# Binding a strand edge on an SMP-30/Gluconolactonase/LRE-like protein

An exposed β-strand edge poses a double chemical problem. Its backbone amides and carbonyls need hydrogen-bond partners in the correct register, while the neighbouring side chains, here a mixture of nonpolar and charged groups, need a complementary surface in exchange for the water they give up. The target presenting this site is an SMP-30/Gluconolactonase/LRE-like region domain-containing protein from unclassified Acidobacteriota, and the sequence may represent just one domain of it. All structures and binding outcomes described here are computed predictions, and none comes from an experiment.

Target sequence: MGKSSLTFIPGSTDVLVADRENSRLQLFDKDGTFRRQWVGVKDAATTGRVFAVAADAARNYYVGIRRADYDSQHTGVVKLDRDWRIVASVGFGQPGHPVFNAVHDLALGKDGSIYVAETRTKRVVKLRPAK

Starting minibinder, 94 residues: MSYEVEILPNGIYIFLFHKLNNQAPGKTIEEKADYALSKLKENGYIKGSEEKFKKFLEKAKEEIDSSPSLSEEEKEEFKEIADKIWELYLKEAQ

Predicted complex (target, then binder):
Amino acid sequence: MGKSSLTFIPGSTDVLVADRENSRLQLFDKDGTFRRQWVGVKDAATTGRVFAVAADAARNYYVGIRRADYDSQHTGVVKLDRDWRIVASVGFGQPGHPVFNAVHDLALGKDGSIYVAETRTKRVVKLRPAK
Amino acid sequence: MSYEVEILPNGIYIFLFHKLNNQAPGKTIEEKADYALSKLKENGYIKGSEEKFKKFLEKAKEEIDSSPSLSEEEKEEFKEIADKIWELYLKEAQ
Repeated sequence: MGKSSLTFIPGSTDVLVADRENSRLQLFDKDGTFRRQWVGVKDAATTGRVFAVAADAARNYYVGIRRADYDSQHTGVVKLDRDWRIVASVGFGQPGHPVFNAVHDLALGKDGSIYVAETRTKRVVKLRPAK
Repeated sequence: MSYEVEILPNGIYIFLFHKLNNQAPGKTIEEKADYALSKLKENGYIKGSEEKFKKFLEKAKEEIDSSPSLSEEEKEEFKEIADKIWELYLKEAQ
């Protein structure tokens, strides 16, 4: 029984679950039938607990991750495409990236901006893709 | 993969309304406000007196209205949702 958070995908009745302690996303239909999952393992930069997920209308997914070791340099946001392939990451101590203090939650603006809520600091970091 | 970055030191209200709007099952102001009121109750934002909750919503509207990070359309929508939340809250208190 880990902590989980639920959200909906715009235009869908499916339920998307950020399954924190199992380092994964899961998708269920409205009746609770499992459809698919994404496991946030692989390289050292992306292994970690999944604290949040948000989905936009184009079926991009933004995943808030904190590594199990709670190192503030090892937290960030991963972008998945509609096939749940990693296409981008922000933070995680990468040179030139914003430094996050423990990503906790995510929200999306209509203009494609990503709002990142951090635990403990009370601050919100707004990310807008550079043109 | 670069991003323009803005730190919002009082951004919790802006974040909250984006979050509630992302998760709301309906599209109308009333549907969004109904969902938001339910979530604010579940998450402990409506603690203490009616006056404290009113102040919470007024502070939220202030931060929304003054935000450089919201479009005018977003400001109007979020403020309408906040006003409707208050209406629904009072209705339940009757």

In the starting model, the binder's N-terminal segment pairs with the target's strand edge through backbone hydrogen bonds to Val124, Lys126, Arg128 and Ala130. The binder's first helix lies against the adjacent surface, formed by target residues Asp105 to Leu108, Tyr115 and Ala117. A loop and the fourth helix supply further contacts. Each round applies substitutions to the running best, which is initially this design.

## Round 1: L8Y

Carrying L8Y, the binder is predicted to be impaired in binding relative to the running best. Leu8, on the binder's strand, packs against the target's Tyr115, Val124 and Lys126. Tyrosine keeps the backbone bond to Val124, but its side chain retains only the Lys126 contact. The binder's Lys19 and Asn22 also lose their hydrogen bonds to the target backbone, although new contacts form elsewhere. A flat, bulky ring seems to fit here less well than a branched aliphatic group, and leucine stays.

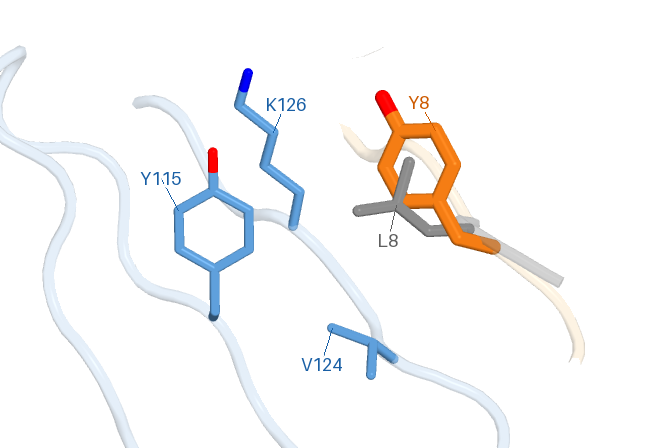
L8Y beside target Tyr115, Val124 and Lys126, with the old side chain in gray, the new one in orange and target residues in blue. These views use one predicted model apiece and draw its polar contacts as dashes; some don't hold up in repeat predictions, and the text doesn't count them.

## Round 2: E77Q

For the E77Q variant, predicted binding to the target deteriorates. Glu77, in the binder's fourth helix, forms a salt bridge with the target's Lys110. Glutamine has nearly the same shape but no charge, and it only grazes that lysine. Loss of the ion pair is the likely cause, though the binder's Lys19 also loses its backbone partner on the target. Glutamate is retained.

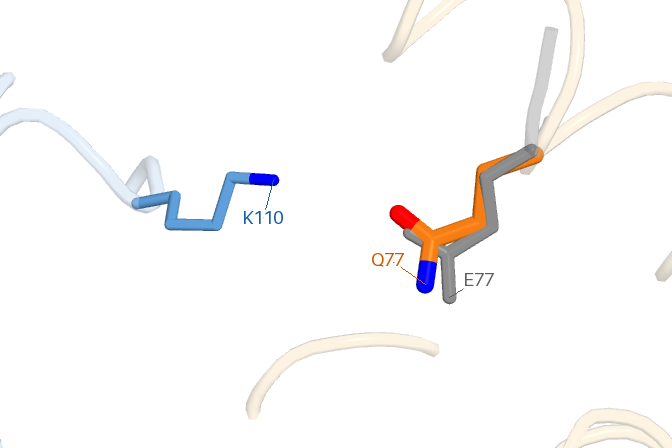
E77Q shown with target Lys110.

## Round 3: I12F, F15N and E80K

Together, I12F, F15N and E80K greatly reduce predicted affinity for the target, and the variant is discarded. The complex cannot be modelled with confidence, so its contacts are unknown. Beforehand, Phe15 in the binder's first helix rests on the target's Asp105, Leu106, Ala107, Tyr115, Ala117 and Val124, whereas Ile12 scarcely reaches Val124 and Glu80 has no consistent partner. Exchanging that well-packed ring for a small polar amide is the obvious suspect, but the effects cannot be separated.

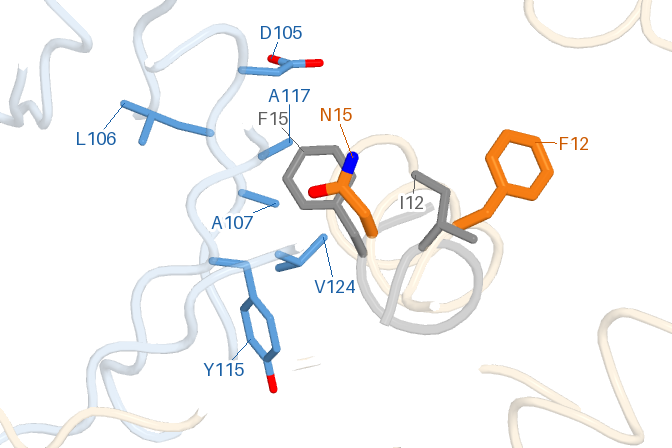
F15N and I12F with target Asp105, Leu106, Ala107, Tyr115, Ala117 and Val124.

## Round 4: S69A

With S69A, the binder is improved in predicted binding and becomes the running best. Ser69, in a binder loop, packs against the target's Lys126, and its backbone hydrogen-bonds to Tyr115 and Lys126. Alanine keeps only the bond to Lys126, and the binder's Met1 and Leu8 also shed some packing. These losses do not explain the gain. One possibility is that a small side chain with no hydroxyl to desolvate sits more easily here.

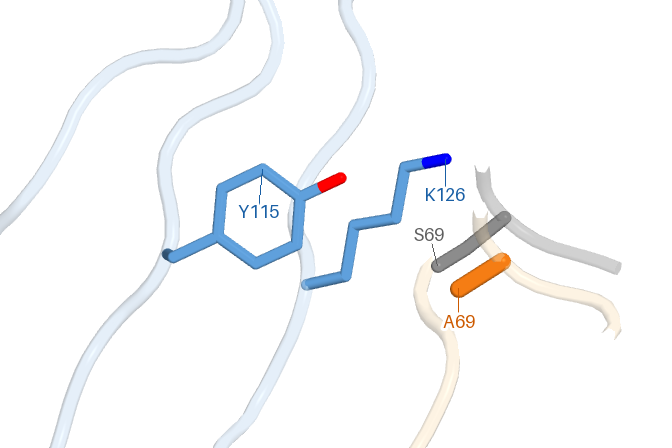
S69A beside target Tyr115 and Lys126.

## Round 5: S2N

For the S2N variant, computed binding persists essentially unchanged, and serine stays. Near the binder's N-terminus, both residues make the same backbone hydrogen bond with the target's Ala130. Because that bond belongs to the main chain, exchanging small polar side chains plausibly matters little.

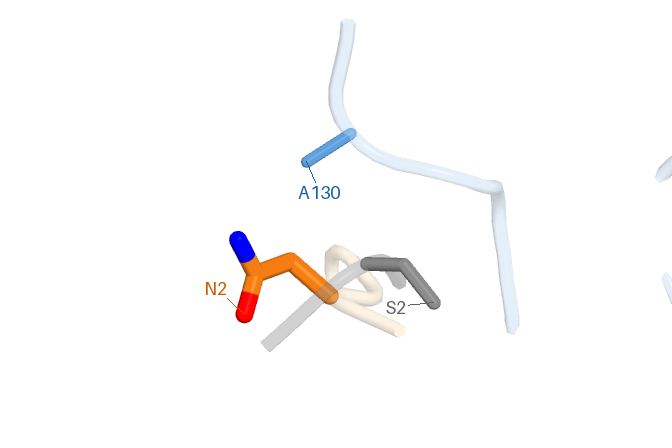
S2N shown with target Ala130.

## Round 6: E77M

The E77M substitution reduces predicted affinity for the target and is not kept. Methionine is long and flexible, yet it makes only marginal contact with the target's Lys110, and the salt bridge disappears. Both a polar and a nonpolar uncharged replacement have now fared worse, which suggests that the useful property of the binder's Glu77 is its negative charge.

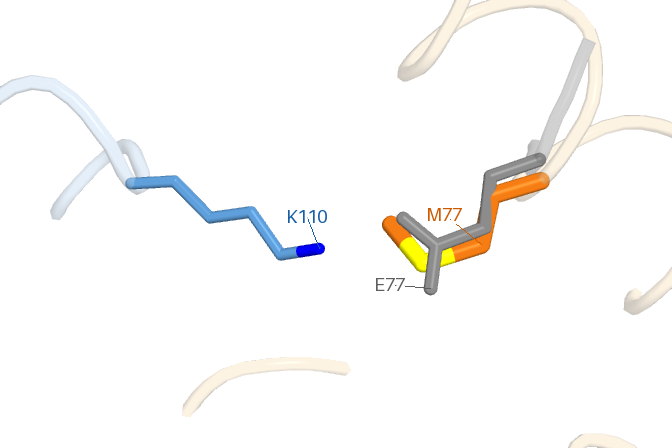
E77M beside target Lys110.

## Round 7: L8F

Bearing L8F, the binder is expected to bind more weakly than the running best, so leucine remains. Like tyrosine, phenylalanine preserves the backbone bond to the target's Val124 but packs against Lys126, giving up leucine's contacts with the Tyr115 and Val124 side chains. Since phenylalanine has no hydroxyl, the shared difficulty is probably the size and shape of the ring.

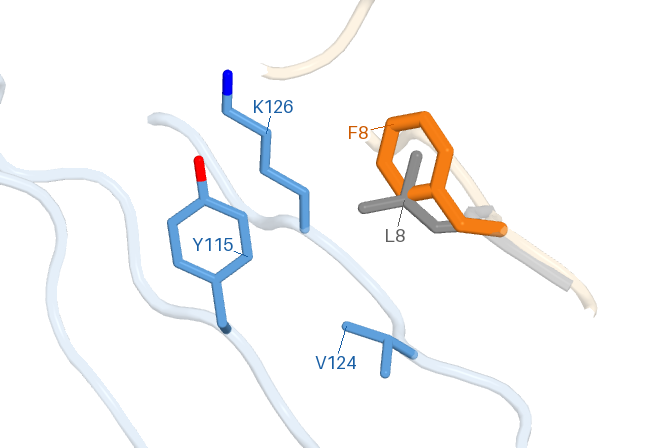
L8F with target Tyr115, Val124 and Lys126.

## Round 8: I12K

For the I12K variant, predicted binding improves, and it becomes the running best, with Ala69 carried along. Position 12, in the binder's first helix, only brushes the target's Val124 with either side chain, so the contacts offer no explanation. Lysine generally favors helices and tolerates solvent better than isoleucine, and it may benefit the binder's own structure.

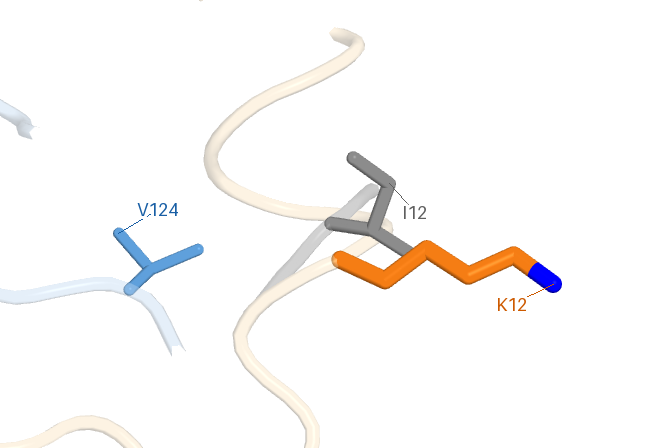
I12K beside target Val124.

## Round 9: E6D, K19Y and E74S

The combination of E6D, K19Y and E74S sharply reduces predicted affinity and is dropped. On the binder's strand, Asp6 keeps the backbone bond to the target's Lys126 and adds a salt bridge to Arg128. In the fourth helix, Ser74 removes an acidic group that lay near the target's Asp111. Both changes look electrostatically harmless.

In the first helix, however, Lys19 forms a salt bridge with the target's Asp105, donates a hydrogen bond to the Leu106 backbone and packs against Asp105 and Ala107. Tyr19 keeps only the packing on Asp105. The binder's Val5 also loses contact with the target's Leu127. The missing ammonium group is a plausible cause, although this round does not isolate it.

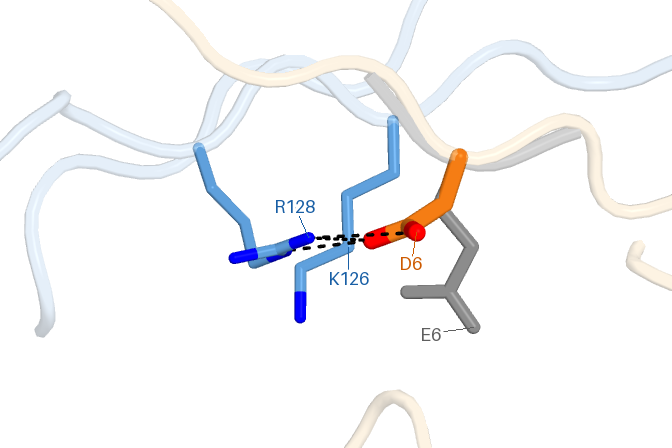
E6D, one of this round's substitutions, with target Lys126 and Arg128.

## Round 10: I14M

Carrying I14M, the binder is about unchanged in predicted binding, and isoleucine stays. Ile14, in the binder's first helix, hardly reaches the target's Tyr115, whereas methionine packs against it. The added contact brings no evident benefit, perhaps because ordering a flexible side chain offsets the gain.

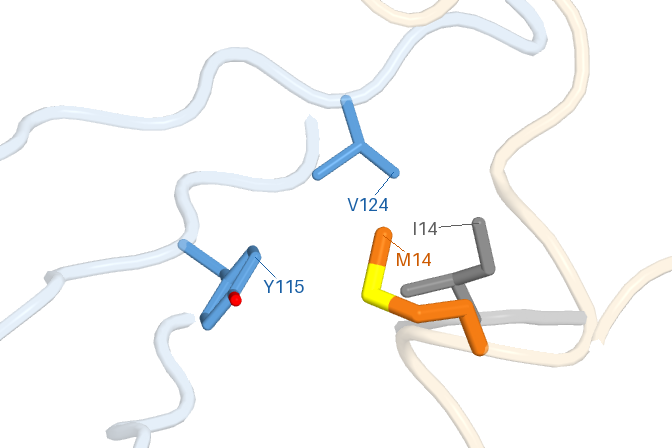
I14M beside target Tyr115 and Val124.

## Round 11: G11D

For the G11D variant, computed binding deteriorates severely, and glycine is retained. Both residues make only slight contact with the target's Val124, so the contacts leave the loss unexplained. Gly11 lies in the binder loop joining the strand to the first helix. Glycine can adopt backbone angles that are costly for other residues, and the loop may need this freedom to position both elements.

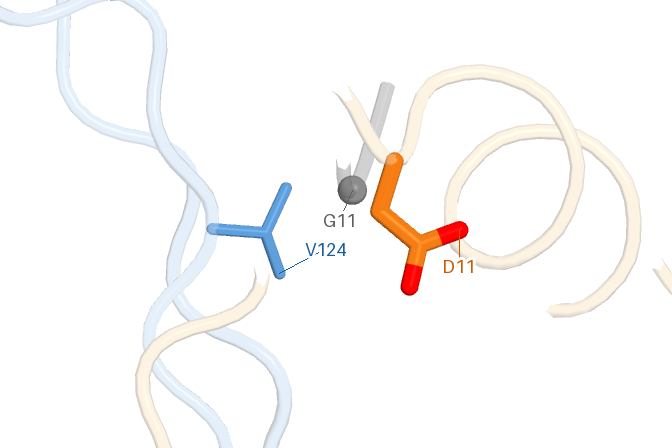
G11D shown with target Val124.

## Round 12: A69L

The A69L substitution causes a large fall in predicted affinity, and alanine stays. Leucine in this binder loop restores the backbone hydrogen bond to the target's Tyr115 and the packing against Lys126, both seen earlier with serine. Of the residues tried here, the smallest fares best despite touching the target least. Extra bulk may strain the loop or crowd the interface, though the contacts do not show this directly.

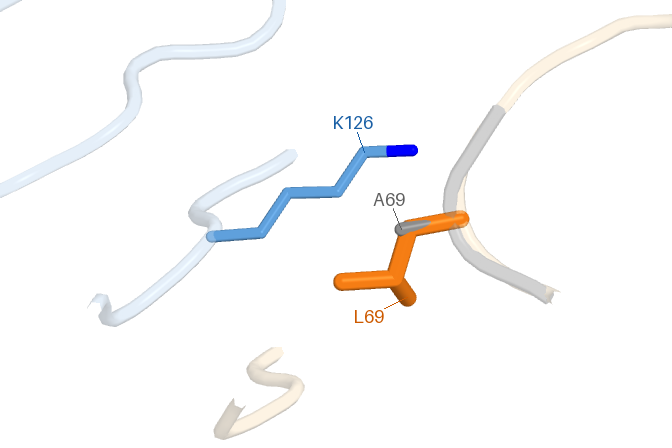
A69L beside target Lys126.

## Round 13: E6D

Carrying E6D alone, the binder is essentially unchanged in predicted binding, and glutamate remains. Aspartate again keeps the backbone bond to the target's Lys126 and gains a salt bridge with Arg128. That ion pair may do little more than repay the cost of desolvation. The result also implies that the loss in round 9 arises mainly from K19Y, E74S or their combination.

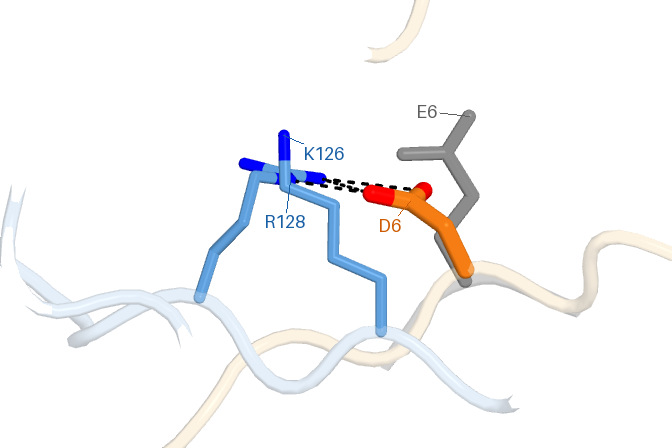
E6D with target Lys126 and Arg128.

## Round 14: M1Q, S2N and I14V

For the variant combining M1Q, S2N and I14V, predicted binding improves, and all three substitutions enter the running best. The binder's Gln1 lightly touches the target's Pro129, where methionine has no stable contact, and Asn2 preserves the backbone bond to Ala130. In the first helix, Val14 packs against the target's Tyr115, which isoleucine only skims. S2N alone is neutral in round 5, and methionine reaches Tyr115 without benefit in round 10, so no single contact clearly accounts for the gain.

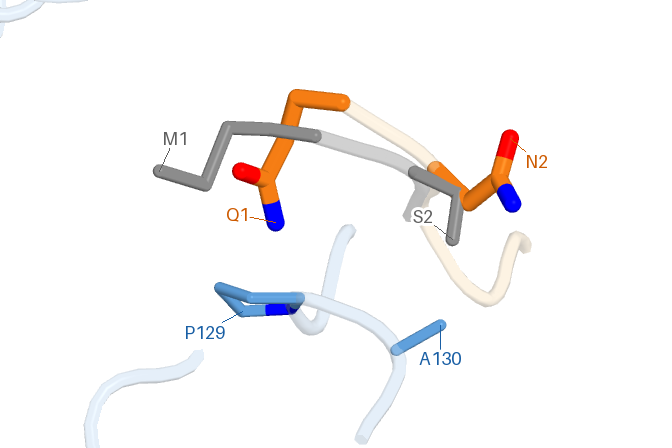
S2N and M1Q beside target Pro129 and Ala130.

## Round 15: I7T, N10Y and L70I

Taken together, I7T, N10Y and L70I strongly reduce predicted affinity and are not adopted. On the binder's strand, Ile7 packs against the target's Arg123 and Val125, while the smaller, more polar threonine reaches only Arg123. Of the loop residues, Tyr10 gains packing against the target's Lys122, Arg123 and Val124, and position 70 remains barely in contact with Tyr115.

Elsewhere, the binder's Leu8 loses its packing on Tyr115 and Val124, His18 loses its hydrogen bond to Tyr115, and new contacts form with the target's Phe8. This suggests that the binder shifts, trading central contacts for peripheral ones, though the responsible substitution cannot be identified.

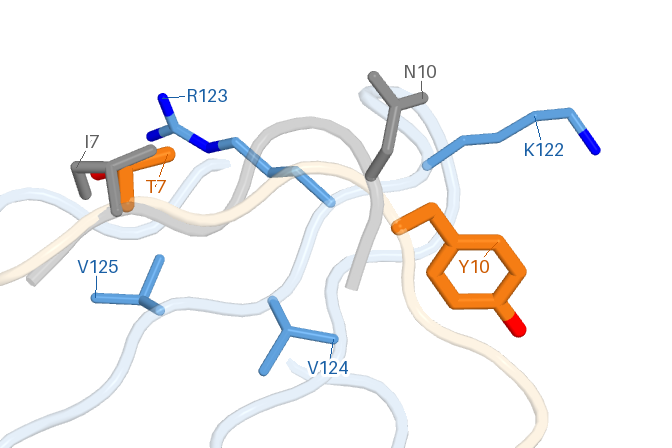
I7T and N10Y with target Lys122, Arg123, Val124 and Val125.

## Round 16: Q1M

With Q1M, the binder is predicted to bind about as well as the running best, which keeps glutamine. Restoring the terminal methionine removes the light contact with the target's Pro129, while the binder's Lys19 gains packing on Ala107. The gain in round 14 therefore seems not to require Gln1, leaving I14V, alone or with S2N, as its likelier source.

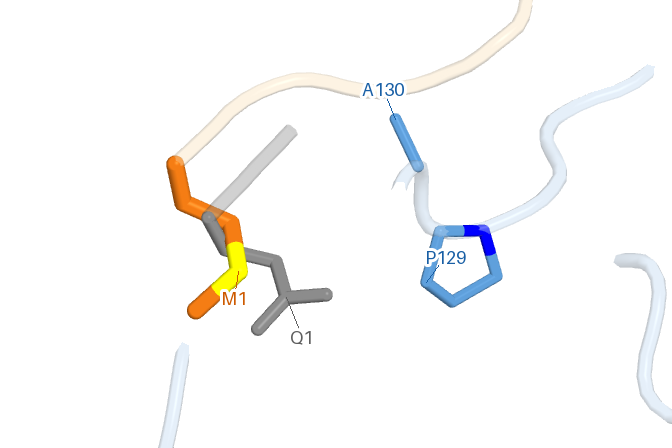
Q1M beside target Pro129 and Ala130.

## Round 17: F15Q

For the F15Q variant, modelled binding deteriorates, and phenylalanine stays. Glutamine still reaches the target's Ala107, Tyr115, Ala117 and Val124 but no longer touches Asp105 or Leu106. The binder's Lys19 also loses its hydrogen bond to the Leu106 backbone. A polar amide appears to cover this largely nonpolar patch less well than a phenyl ring, consistent with the suspicion about F15N in round 3.

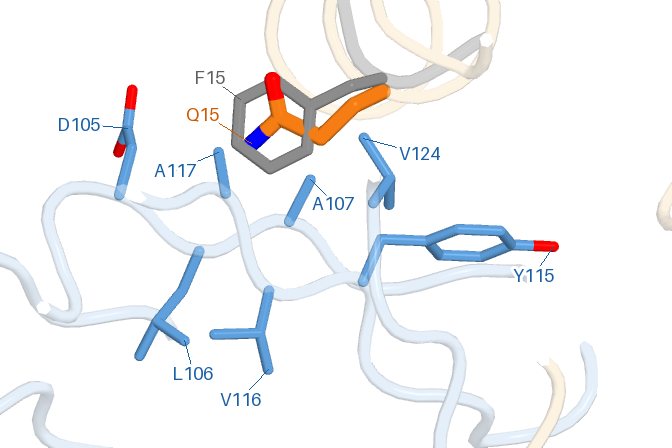
F15Q with target Asp105, Leu106, Ala107, Tyr115, Val116, Ala117 and Val124.

## Round 18: V5I

The V5I substitution is approximately neutral with respect to predicted affinity, and valine is kept. Val5, on the binder's strand, packs against the target's Pro98, whereas isoleucine makes glancing contacts with Val99, Val125, Lys126 and Leu127. Small gains at the binder's Gln1 and Phe15 accompany the loss of Ile7's packing on Val125. Both residues are β-branched and suit a strand, which may explain the tolerance.

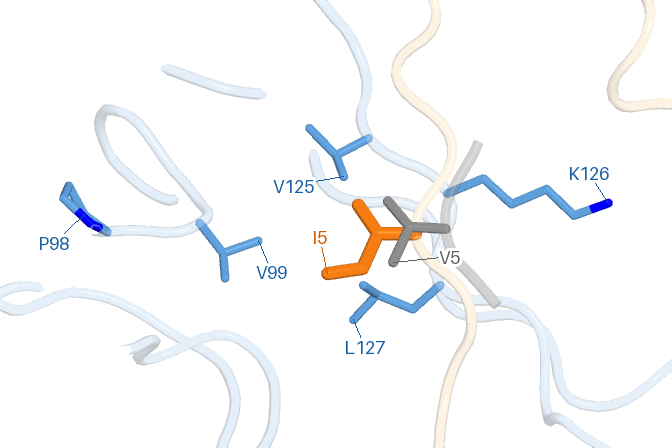
V5I with target Pro98, Val99, Val125, Lys126 and Leu127.

## The resulting design

The overall best is the round 14 design, carrying M1Q, S2N, I12K, I14V and S69A. It is predicted to bind far better than the starting design, and its interface is modelled with confidence.

Final sequence: QNYEVEILPNGKYVFLFHKLNNQAPGKTIEEKADYALSKLKENGYIKGSEEKFKKFLEKAKEEIDSSPALSEEEKEEFKEIADKIWELYLKEAQ

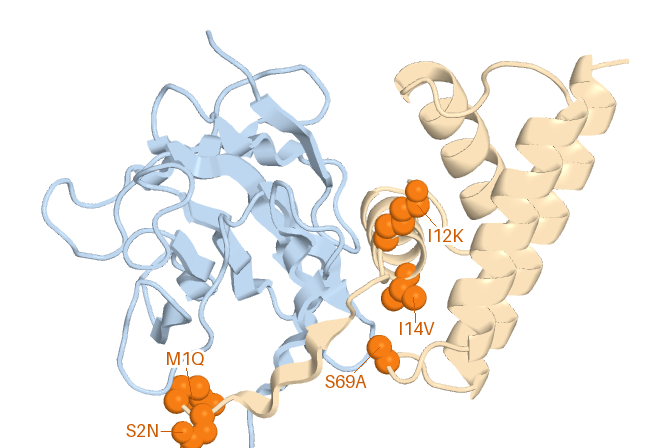
The whole final complex, with the target in pale blue, the binder in pale orange and side chains that differ from the start as orange spheres.

## What this target asks of a binder

The predictions favor a binder whose backbone at positions 2, 4, 6 and 8 pairs with the target's Ala130, Arg128, Lys126 and Val124, with binder Tyr3, Val5 and Ile7 packing alongside. Conservative exchanges at positions 2, 5 and 6 are tolerated. The nonpolar centre, around the target's Tyr115 and Val124, is best served by leucine at binder position 8 and phenylalanine at 15.

Among polar contacts, the predictions favor a negative charge at binder position 77, opposite the target's Lys110. They also support keeping Lys19 opposite the target's Asp105, although it is never changed alone. The binder's His18 and Asn22 hydrogen-bond to the target's Tyr115 and Leu108 backbone, but their importance is untested. At the margins, the preferred binder residues are Gly11, Lys12, Ala69 and, less certainly, Val14.

The changes to avoid, on these predictions, are aromatic rings at position 8, aspartate at 11, polar amides at 15, bulk at 69 and uncharged residues at 77. Additional contacts alone are a poor guide, since the favored designs preserve the central packing and ion pairs while changing residues around them.